Designing an antibody against a YCII-related protein

A glutamine on a helix of the target, a YCII-related domain-containing protein from core chlorophytes, sits surrounded by aromatic and polar residues of an antibody's heavy chain. The light chain of this Fv lies against a neighbouring strand. None of these antibodies has been made or tested, so every structure and effect on binding is a prediction.

Target: MASAAAAPPPTKYFLLEYKYVPDILEKRGPFRAAHIEGAKKQAEAGKMVLGGAFGESPEGALFVFRDTTAEEVEKFVQADPYVQNGLVPSWKIKPYAVVVGPHA

Starting Fv: VH: EVQLVESGGGLVQPGGSLRLSCAASGFTISDKFIHWVRQSPGKGLEWVARIYPDDGNARYADSVKGRFTISADTSKNTAYLQMNSLRAEDTAIYYCSRMSSLSGSGNDYWGQGTLVTVSS VL: DIQMTQSPILLSASVGDRVTITCRASQDIDDVLAWYQQRTNGSPRLLIYSADTLYSGVPSRFSGSRSGTDFTLTISSLQPEDIADYYCQQGYGLLFTFGAGTKVEIK

A model of the two together, with the target as the first chain:
């Protein structure tokens, strides 16, 4: 089995989780293009490995950042029109240790 | 040494206007939420407004909506609160503050405040 | 609007006592709650963010907890320098509401 004892350094990846308002689909229209463009810019810069929504309605979003800092991830959050316009009432940023998969 | 310094408070008659300034040093305001929060003896702390200076996104408490305007000049690293149609209940110490850089639930730096007195 | 009901309004305690202050939110706010200390003639000072996370430089005798919409600030052993007013603040959706405050004094 892949060894879990050699966790990568905390500053290598960060997990960003958004929680959405329950009516995100009804409210996101005016902000969605700028929101996606911000995420695409991070991906084009090699800083975002994965970004997407989860859950049925959806409930939230999950973003995996690399080669960055918690402070820089927070700047992405505060610049996000979803956050600024109240569609993401809470979010969390955590160091993320990748143990398996093509990014391990 | 992050600092926020408010200025522009004073005595003003009801219906009058006043502009407050919040000069920031030790950080660049452009990519941080800046808030105005006021405090009066009868009401404690009350949130007034916030702005994201880079794009000008702003929000207001219902009690001041339509009368107060928050703005920022990133070239001067300064935020402003334009207060129009002032009422006696606007009498308070006005603080500016910066939103925390992690987990978005509090303001970690505050100025010393500037007193606004609305009285005949 | 989200209301924050804070209690007690006045708390008198002795040095060394464990004291608790509570805030109740009028709706679910997740953990988007901060606690502030304000000494006489001072500005608010952030103590706790995200309901239970100690802000840098705040003494470890301060702690926060959450049970549903009920939030608690605890000072494990009250010190003379802890004489102050304390406020909770919700930040859900980046629209802030403060509790009415708790004055803590030494008896």
């Amino acid at each position: 089995m892949a060894s879990a004892a050699a966790a990568p350094p905390p500053t290598k990846y960060f997990l960003l989780e958004y929680k959405y308002v329950p009516d995100i689909l009804e409210k996101r229209g005016p902000f969605r293009a700028a929101h996606i463009e911000g995420a695409k810019k991070q991906a084009e810069a090699g800083k975002m490995v994965l970004g997407g929504a989860f859950g049925e309605s959806p409930e939230g979003a999950l973003f995996v950042f690399r080669d960055t800092t918690a402070e820089e991830v927070e700047k992405f959050v505060q610049a996000d029109p979803y956050v600024q316009n109240g569609l993401v009432p809470s979010w969390k940023i955590k160091p993320y240790a990748v143990v398996v998969g093509p990014h391990a | 040494e992050v600092q926020l310094v408010e200025s522009g408070g004073g005595l003003v008659q009801p219906g009058g206007s006043l502009r407050l300034s919040c000069a920031a040093s030790g950080f660049t305001i452009s990519d941080k939420f800046i808030h105005w929060v006021r405090q009066s003896p009868g009401k404690g702390l009350e949130w007034v407004a916030r702005i994201y200076p880079d794009d000008g996104n702003a929000r207001y408490a219902d009690s001041v909506k339509g009368r107060f305007t928050i703005s920022a000049d990133t070239s001067k690293n300064t935020a402003y609160l334009q207060m129009n149609s002032l009422r006696a209940e606007d009498t308070a110490i006005y603080y500016c503050s910066r939103m925390s850089s992690l987990s978005g639930s509090g303001n970690d730096y505050w100025g010393q405040g500037t007193l606004v007195t609305v009285s005949s | 609007d989200i209301q924050m009901t804070q209690s007690p309004i006045l708390l008198s305690a002795s040095v060394g006592d464990r004291v608790t202050i509570t805030c109740r939110a009028s709706q679910d706010i997740d953990d988007v709650l901060a606690w502030y200390q304000q000494r006489t003639n001072g500005s608010p000072r952030l103590l706790i963010y995200s309901a239970d996370t100690l802000y840098s430089g705040v003494p470890s005798r301060f702690s926060g907890s959450r049970s549903g919409t009920d939030f608690t600030l605890t000072i494990s052993s009250l010190q003379p320098e802890d004489i102050a007013d304390y406020y909770c603040q919700q930040g859900y959706g980046l629209l802030f509401t403060f509790g009415a405050g708790t004055k803590v004094e030494i008896k």

Numbering is sequential along each chain. Each variant is built from, and compared with, the best design so far, called the reference.

Heavy-chain S100, in CDR-H3, hydrogen-bonds through its backbone to target Q78. What does S100A do?

Result: The variant ranks far lower. A100 has no lasting contact, although heavy-chain S103 now meets target W91. Alanine has the same backbone, so the serine hydroxyl may help shape the loop.

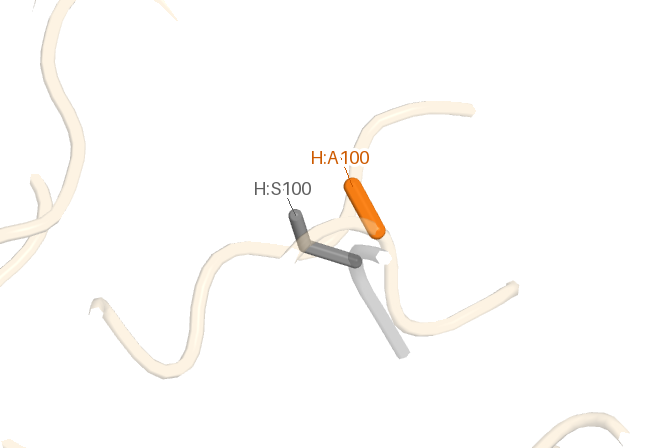
Heavy-chain S100A is shown with the old side chain gray and the new orange; target residues, blue in other close-ups, are too distant to appear. The close-ups each come from a single predicted structure, whose polar contacts are dashed; the text follows the consensus of the predictions, so the two can differ.

Heavy-chain S103 grazes target E74, while light-chain L94, in CDR-L3, rests against target V83 and W91. How do S103T and L94F fare together?

Result: A much weaker binder is expected, and it cannot be reliably placed on the target. Phenylalanine may crowd a hydrophobic patch, but either substitution could be responsible.

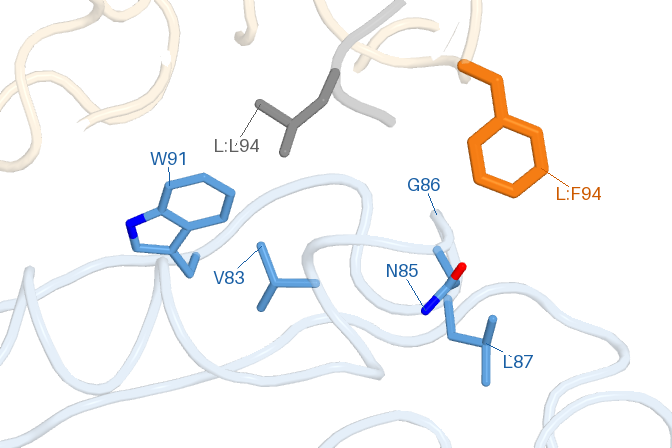
Light-chain L94F is overlaid on the earlier pose near target V83 and W91.

Light-chain D31, in CDR-L1, forms a salt bridge with target K92. What happens when D31N removes the charge?

Result: It ranks higher and becomes the reference. N31 only brushes K92, so the contacts do not explain the gain. Perhaps this aspartate-rich loop benefits from less crowded charge.

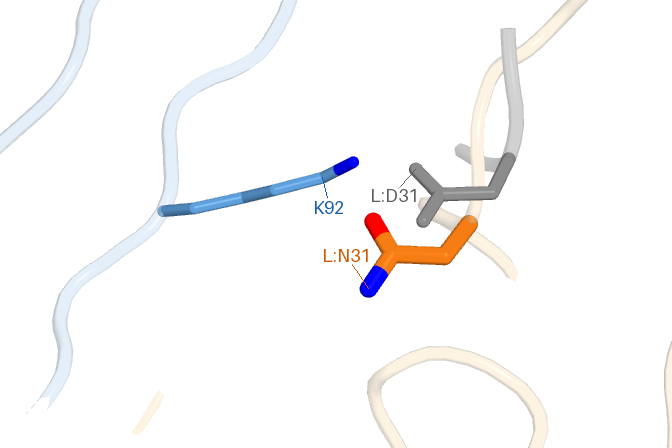
Light-chain D31N appears beside target K92.

Heavy-chain Y52, in CDR-H2, lies against Q78, A79 and Q84 on the target's helical surface. What comes of Y52K?

Result: The design ranks far lower, with its position uncertain. A flexible, charged lysine probably cannot replace the ring's broad surface.

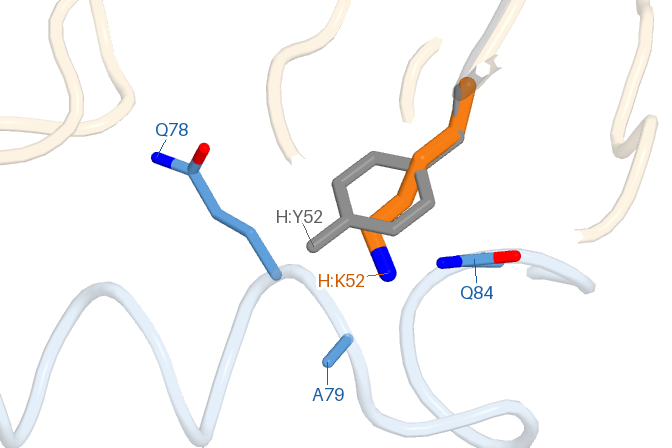
Heavy-chain Y52K is overlaid on the earlier pose by target Q78, A79 and Q84.

Heavy-chain F33, in CDR-H1, touches target Q78 and Q84. Light-chain Y92, in CDR-L3, covers target P89 and S90 and hydrogen-bonds to target K19. What follows from F33L with Y92V?

Result: Predicted binding is much weaker, and no dependable arrangement emerges. Losing aromatic surface is a plausible cause, though the two effects cannot be separated.

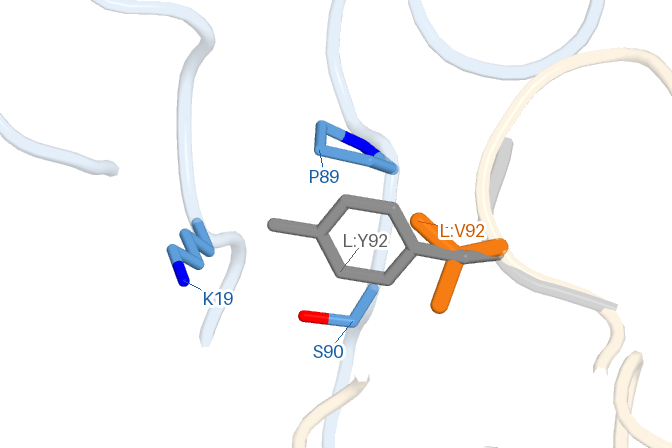
Light-chain Y92V is laid onto the earlier pose with target K19, P89 and S90.

Heavy-chain S101, in CDR-H3, only just reaches target E71 and E74. How does S101Y compare?

Result: This variant is expected to be a stronger binder and is carried forward. Y101 lies along target E71, E74, K75 and Q78. The added helix coverage seems to outweigh a lost hydrogen bond between the backbone of heavy-chain G104 and target E74.

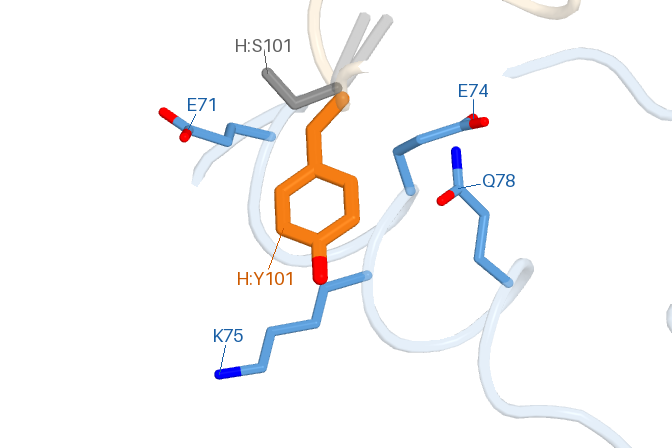
Heavy-chain S101Y is shown with target E71, E74, K75 and Q78.

Light-chain G93 shares a backbone-to-backbone hydrogen bond with target P89, and light-chain L94 contacts target W91. What if G93N and L94H are combined?

Result: The pair ranks far lower, leaving the binding geometry in doubt. The loop may need glycine's flexibility, or the hydrophobic patch may disfavor histidine.

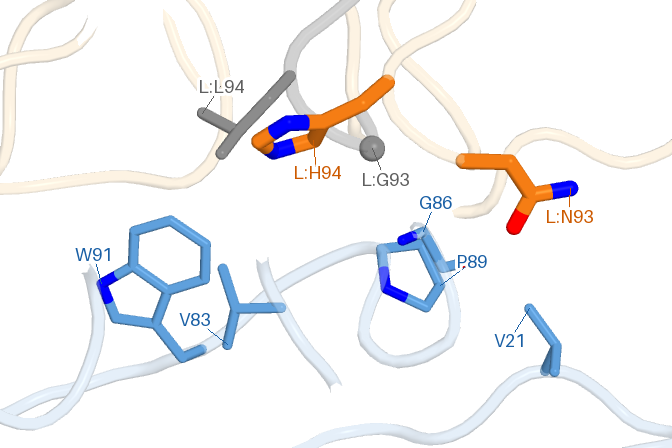
Light-chain G93N and L94H appear near target V83, P89 and W91.

Light-chain G91, also in CDR-L3, skims target P89. What is the effect of G91I?

Result: Much weaker binding is predicted, without a trustworthy placement. There may be no room for a branched side chain in this part of the loop.

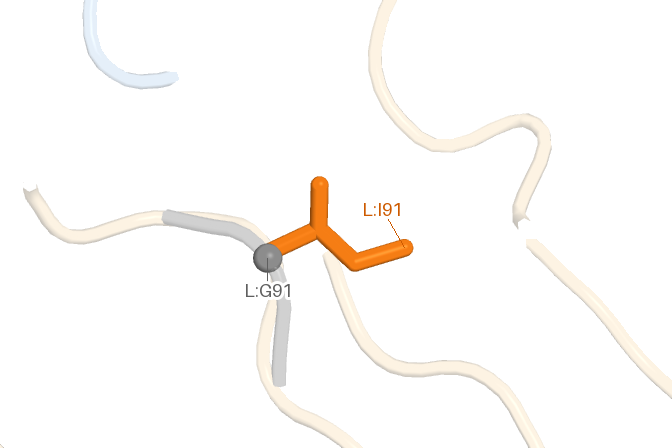
Light-chain G91I is overlaid on the earlier pose, with no target residue near enough to draw.

Heavy-chain N57, in CDR-H2, leans on target Q84 and hydrogen-bonds to target N85. Where does N57H rank?

Result: It ranks far lower. H57 still touches Q84 and bonds to its backbone, but the bond to N85 is gone, and heavy-chain Y101 loses target Q78. The larger ring may shift the heavy chain's fit.

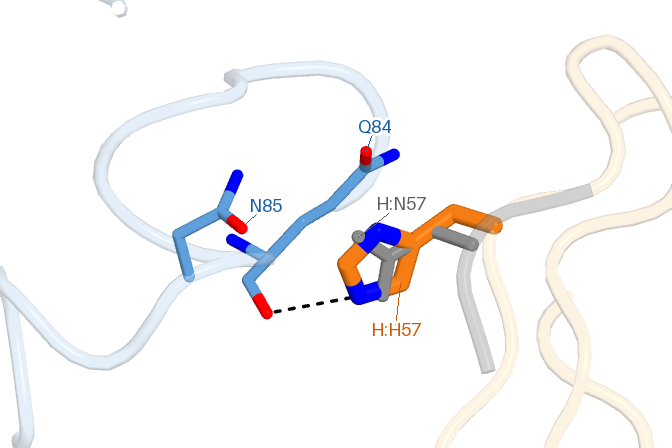
Heavy-chain N57H is shown beside target Q84 and N85.

Light-chain D30, in CDR-L1, touches and hydrogen-bonds to target S90, and in this reference it forms a salt bridge with target K92. What does the extra length of D30E bring?

Result: A weaker binder is expected. E30 keeps the S90 bond but pairs with target K19 instead of K92, while light-chain D28 loses its own bridge to K19. The shorter acid seems better spaced for these lysines.

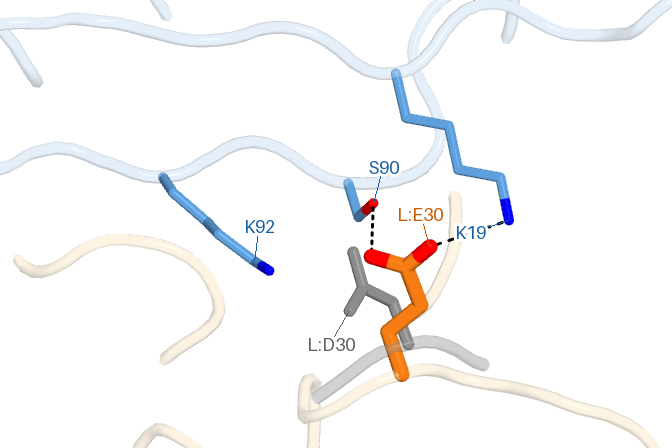
Light-chain D30E appears with target K19, S90 and K92.

Heavy-chain S100 makes only glancing contact with target Q78 in the current reference. How does S100P fare?

Result: The variant ranks far lower and has no convincing position on the target. Proline constrains the backbone and, like alanine, lacks the hydroxyl, again suggesting that serine supports the loop's shape.

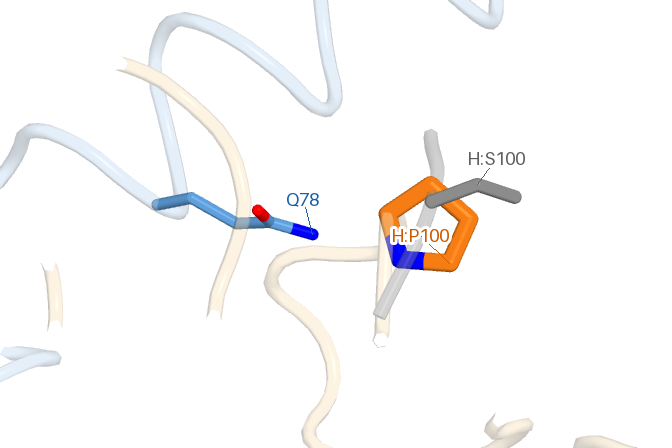
Heavy-chain S100P is laid onto the earlier pose beside target Q78.

Heavy-chain R59, in CDR-H2, hydrogen-bonds to target N85, and light-chain V32, in CDR-L1, sits against target S90. What do R59L and V32Y do together?

Result: Binding is expected to be much weaker, and the complex is poorly defined. Leucine's side chain cannot hydrogen-bond and tyrosine may be too bulky; either could account for the drop.

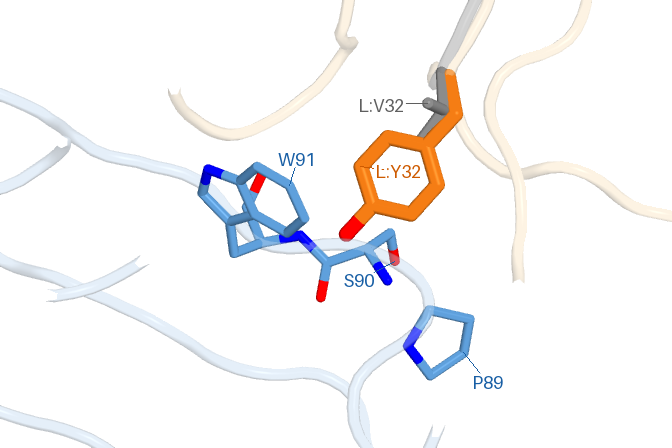
Light-chain V32Y is overlaid on the earlier pose near target P89, S90 and W91.

Heavy-chain R50, in CDR-H2, hydrogen-bonds to the backbone of target Q84. What happens with R50N?

Result: It ranks far lower. N50 holds no steady contact, probably because it is too short. Heavy-chain R59 moves onto Q84, heavy-chain F33 loses it, and the bonds from heavy-chain N57 and R59 to target N85 disappear. R50 appears to organize this network.

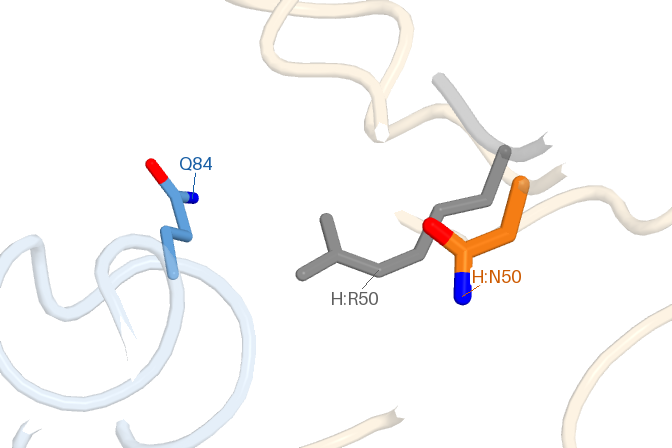
Heavy-chain R50N is shown with target Q84.

Heavy-chain Y52 still covers target Q78, A79 and Q84. What about the small, neutral side chain introduced by Y52N?

Result: The prediction is a much weaker binder whose placement is unresolved. Since lysine and asparagine both fare poorly, the missing ring is a likelier cause than charge.

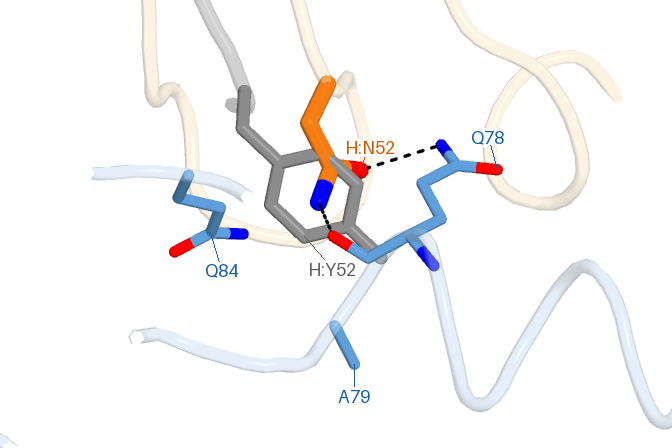
Heavy-chain Y52N is laid onto the earlier pose by target Q78, A79 and Q84.

Heavy-chain K32, in CDR-H1, grazes target Q78, and light-chain T53, in CDR-L2, has no persistent target contact. How do K32R and T53S compare with the reference?

Result: Together they rank higher, and both are kept. Neither new residue steadily touches the target, and heavy-chain D31 loses its salt bridge to target K75. The contacts leave the gain unexplained, and neither substitution can be credited alone.

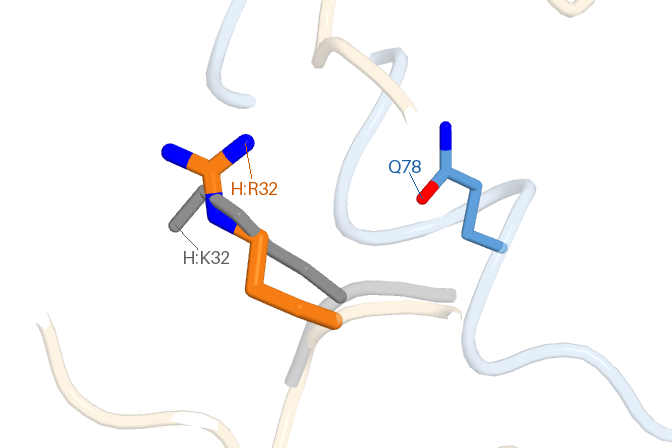
Heavy-chain K32R appears near target Q78.

Light-chain D28, in CDR-L1, forms a salt bridge with target K19. What does D28S change?

Result: It ranks about the same, so the reference keeps D28. S28 makes no lasting contact, suggesting that this bridge contributes little.

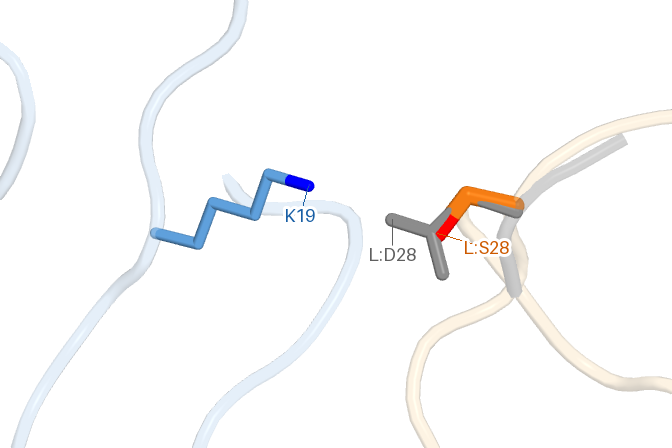
Light-chain D28S is shown beside target K19.

Heavy-chain L102, in CDR-H3, lightly touches target E74. What comes of adding a positive charge with L102R?

Result: The variant ranks lower. R102 finds no steady partner despite the nearby target glutamates, so its charge may go uncompensated.

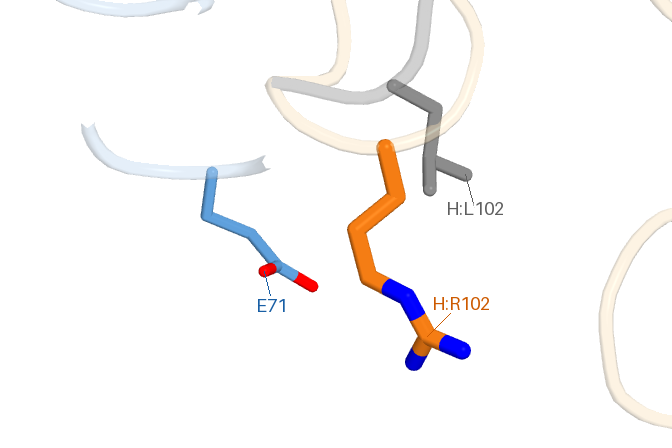
Heavy-chain L102R appears with target E71.

The best design carries heavy-chain K32R and S101Y with light-chain D31N and T53S. It ranks far higher than the start, and its interface is predicted with confidence.

Final Fv: VH: EVQLVESGGGLVQPGGSLRLSCAASGFTISDRFIHWVRQSPGKGLEWVARIYPDDGNARYADSVKGRFTISADTSKNTAYLQMNSLRAEDTAIYYCSRMSYLSGSGNDYWGQGTLVTVSS VL: DIQMTQSPILLSASVGDRVTITCRASQDIDNVLAWYQQRTNGSPRLLIYSADSLYSGVPSRFSGSRSGTDFTLTISSLQPEDIADYYCQQGYGLLFTFGAGTKVEIK

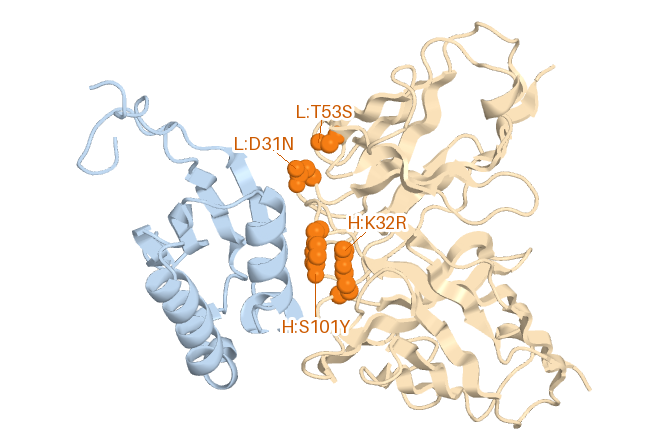
The final complex shows the target in pale blue, the binder in pale orange and the side chains changed from the start as orange spheres.

On the target's helices, the predictions favor aromatic cover: tyrosine at heavy-chain 52 over target Q78, A79 and Q84, and tyrosine at heavy-chain 101 along target E71 to Q78. They also favor the hydrogen bonds of heavy-chain R50 and N57 to target Q84 and N85, and serine at heavy-chain 100. Heavy-chain F33 and R59 share this surface, although the evidence for them comes only from paired substitutions.

Along target P89 to K92, the predictions favor a short acid at light-chain 30, neutral asparagine at 31 and glycine at 91. Paired substitutions tentatively support keeping light-chain V32, Y92, G93 and L94 as well. The changes to avoid are those that remove interface rings, add bulk to CDR-L3, disturb the network around target Q84 or put arginine at heavy-chain 102. A salt bridge alone is a poor guide here, since those from light-chain D28 and D31 can each go without a predicted loss of binding.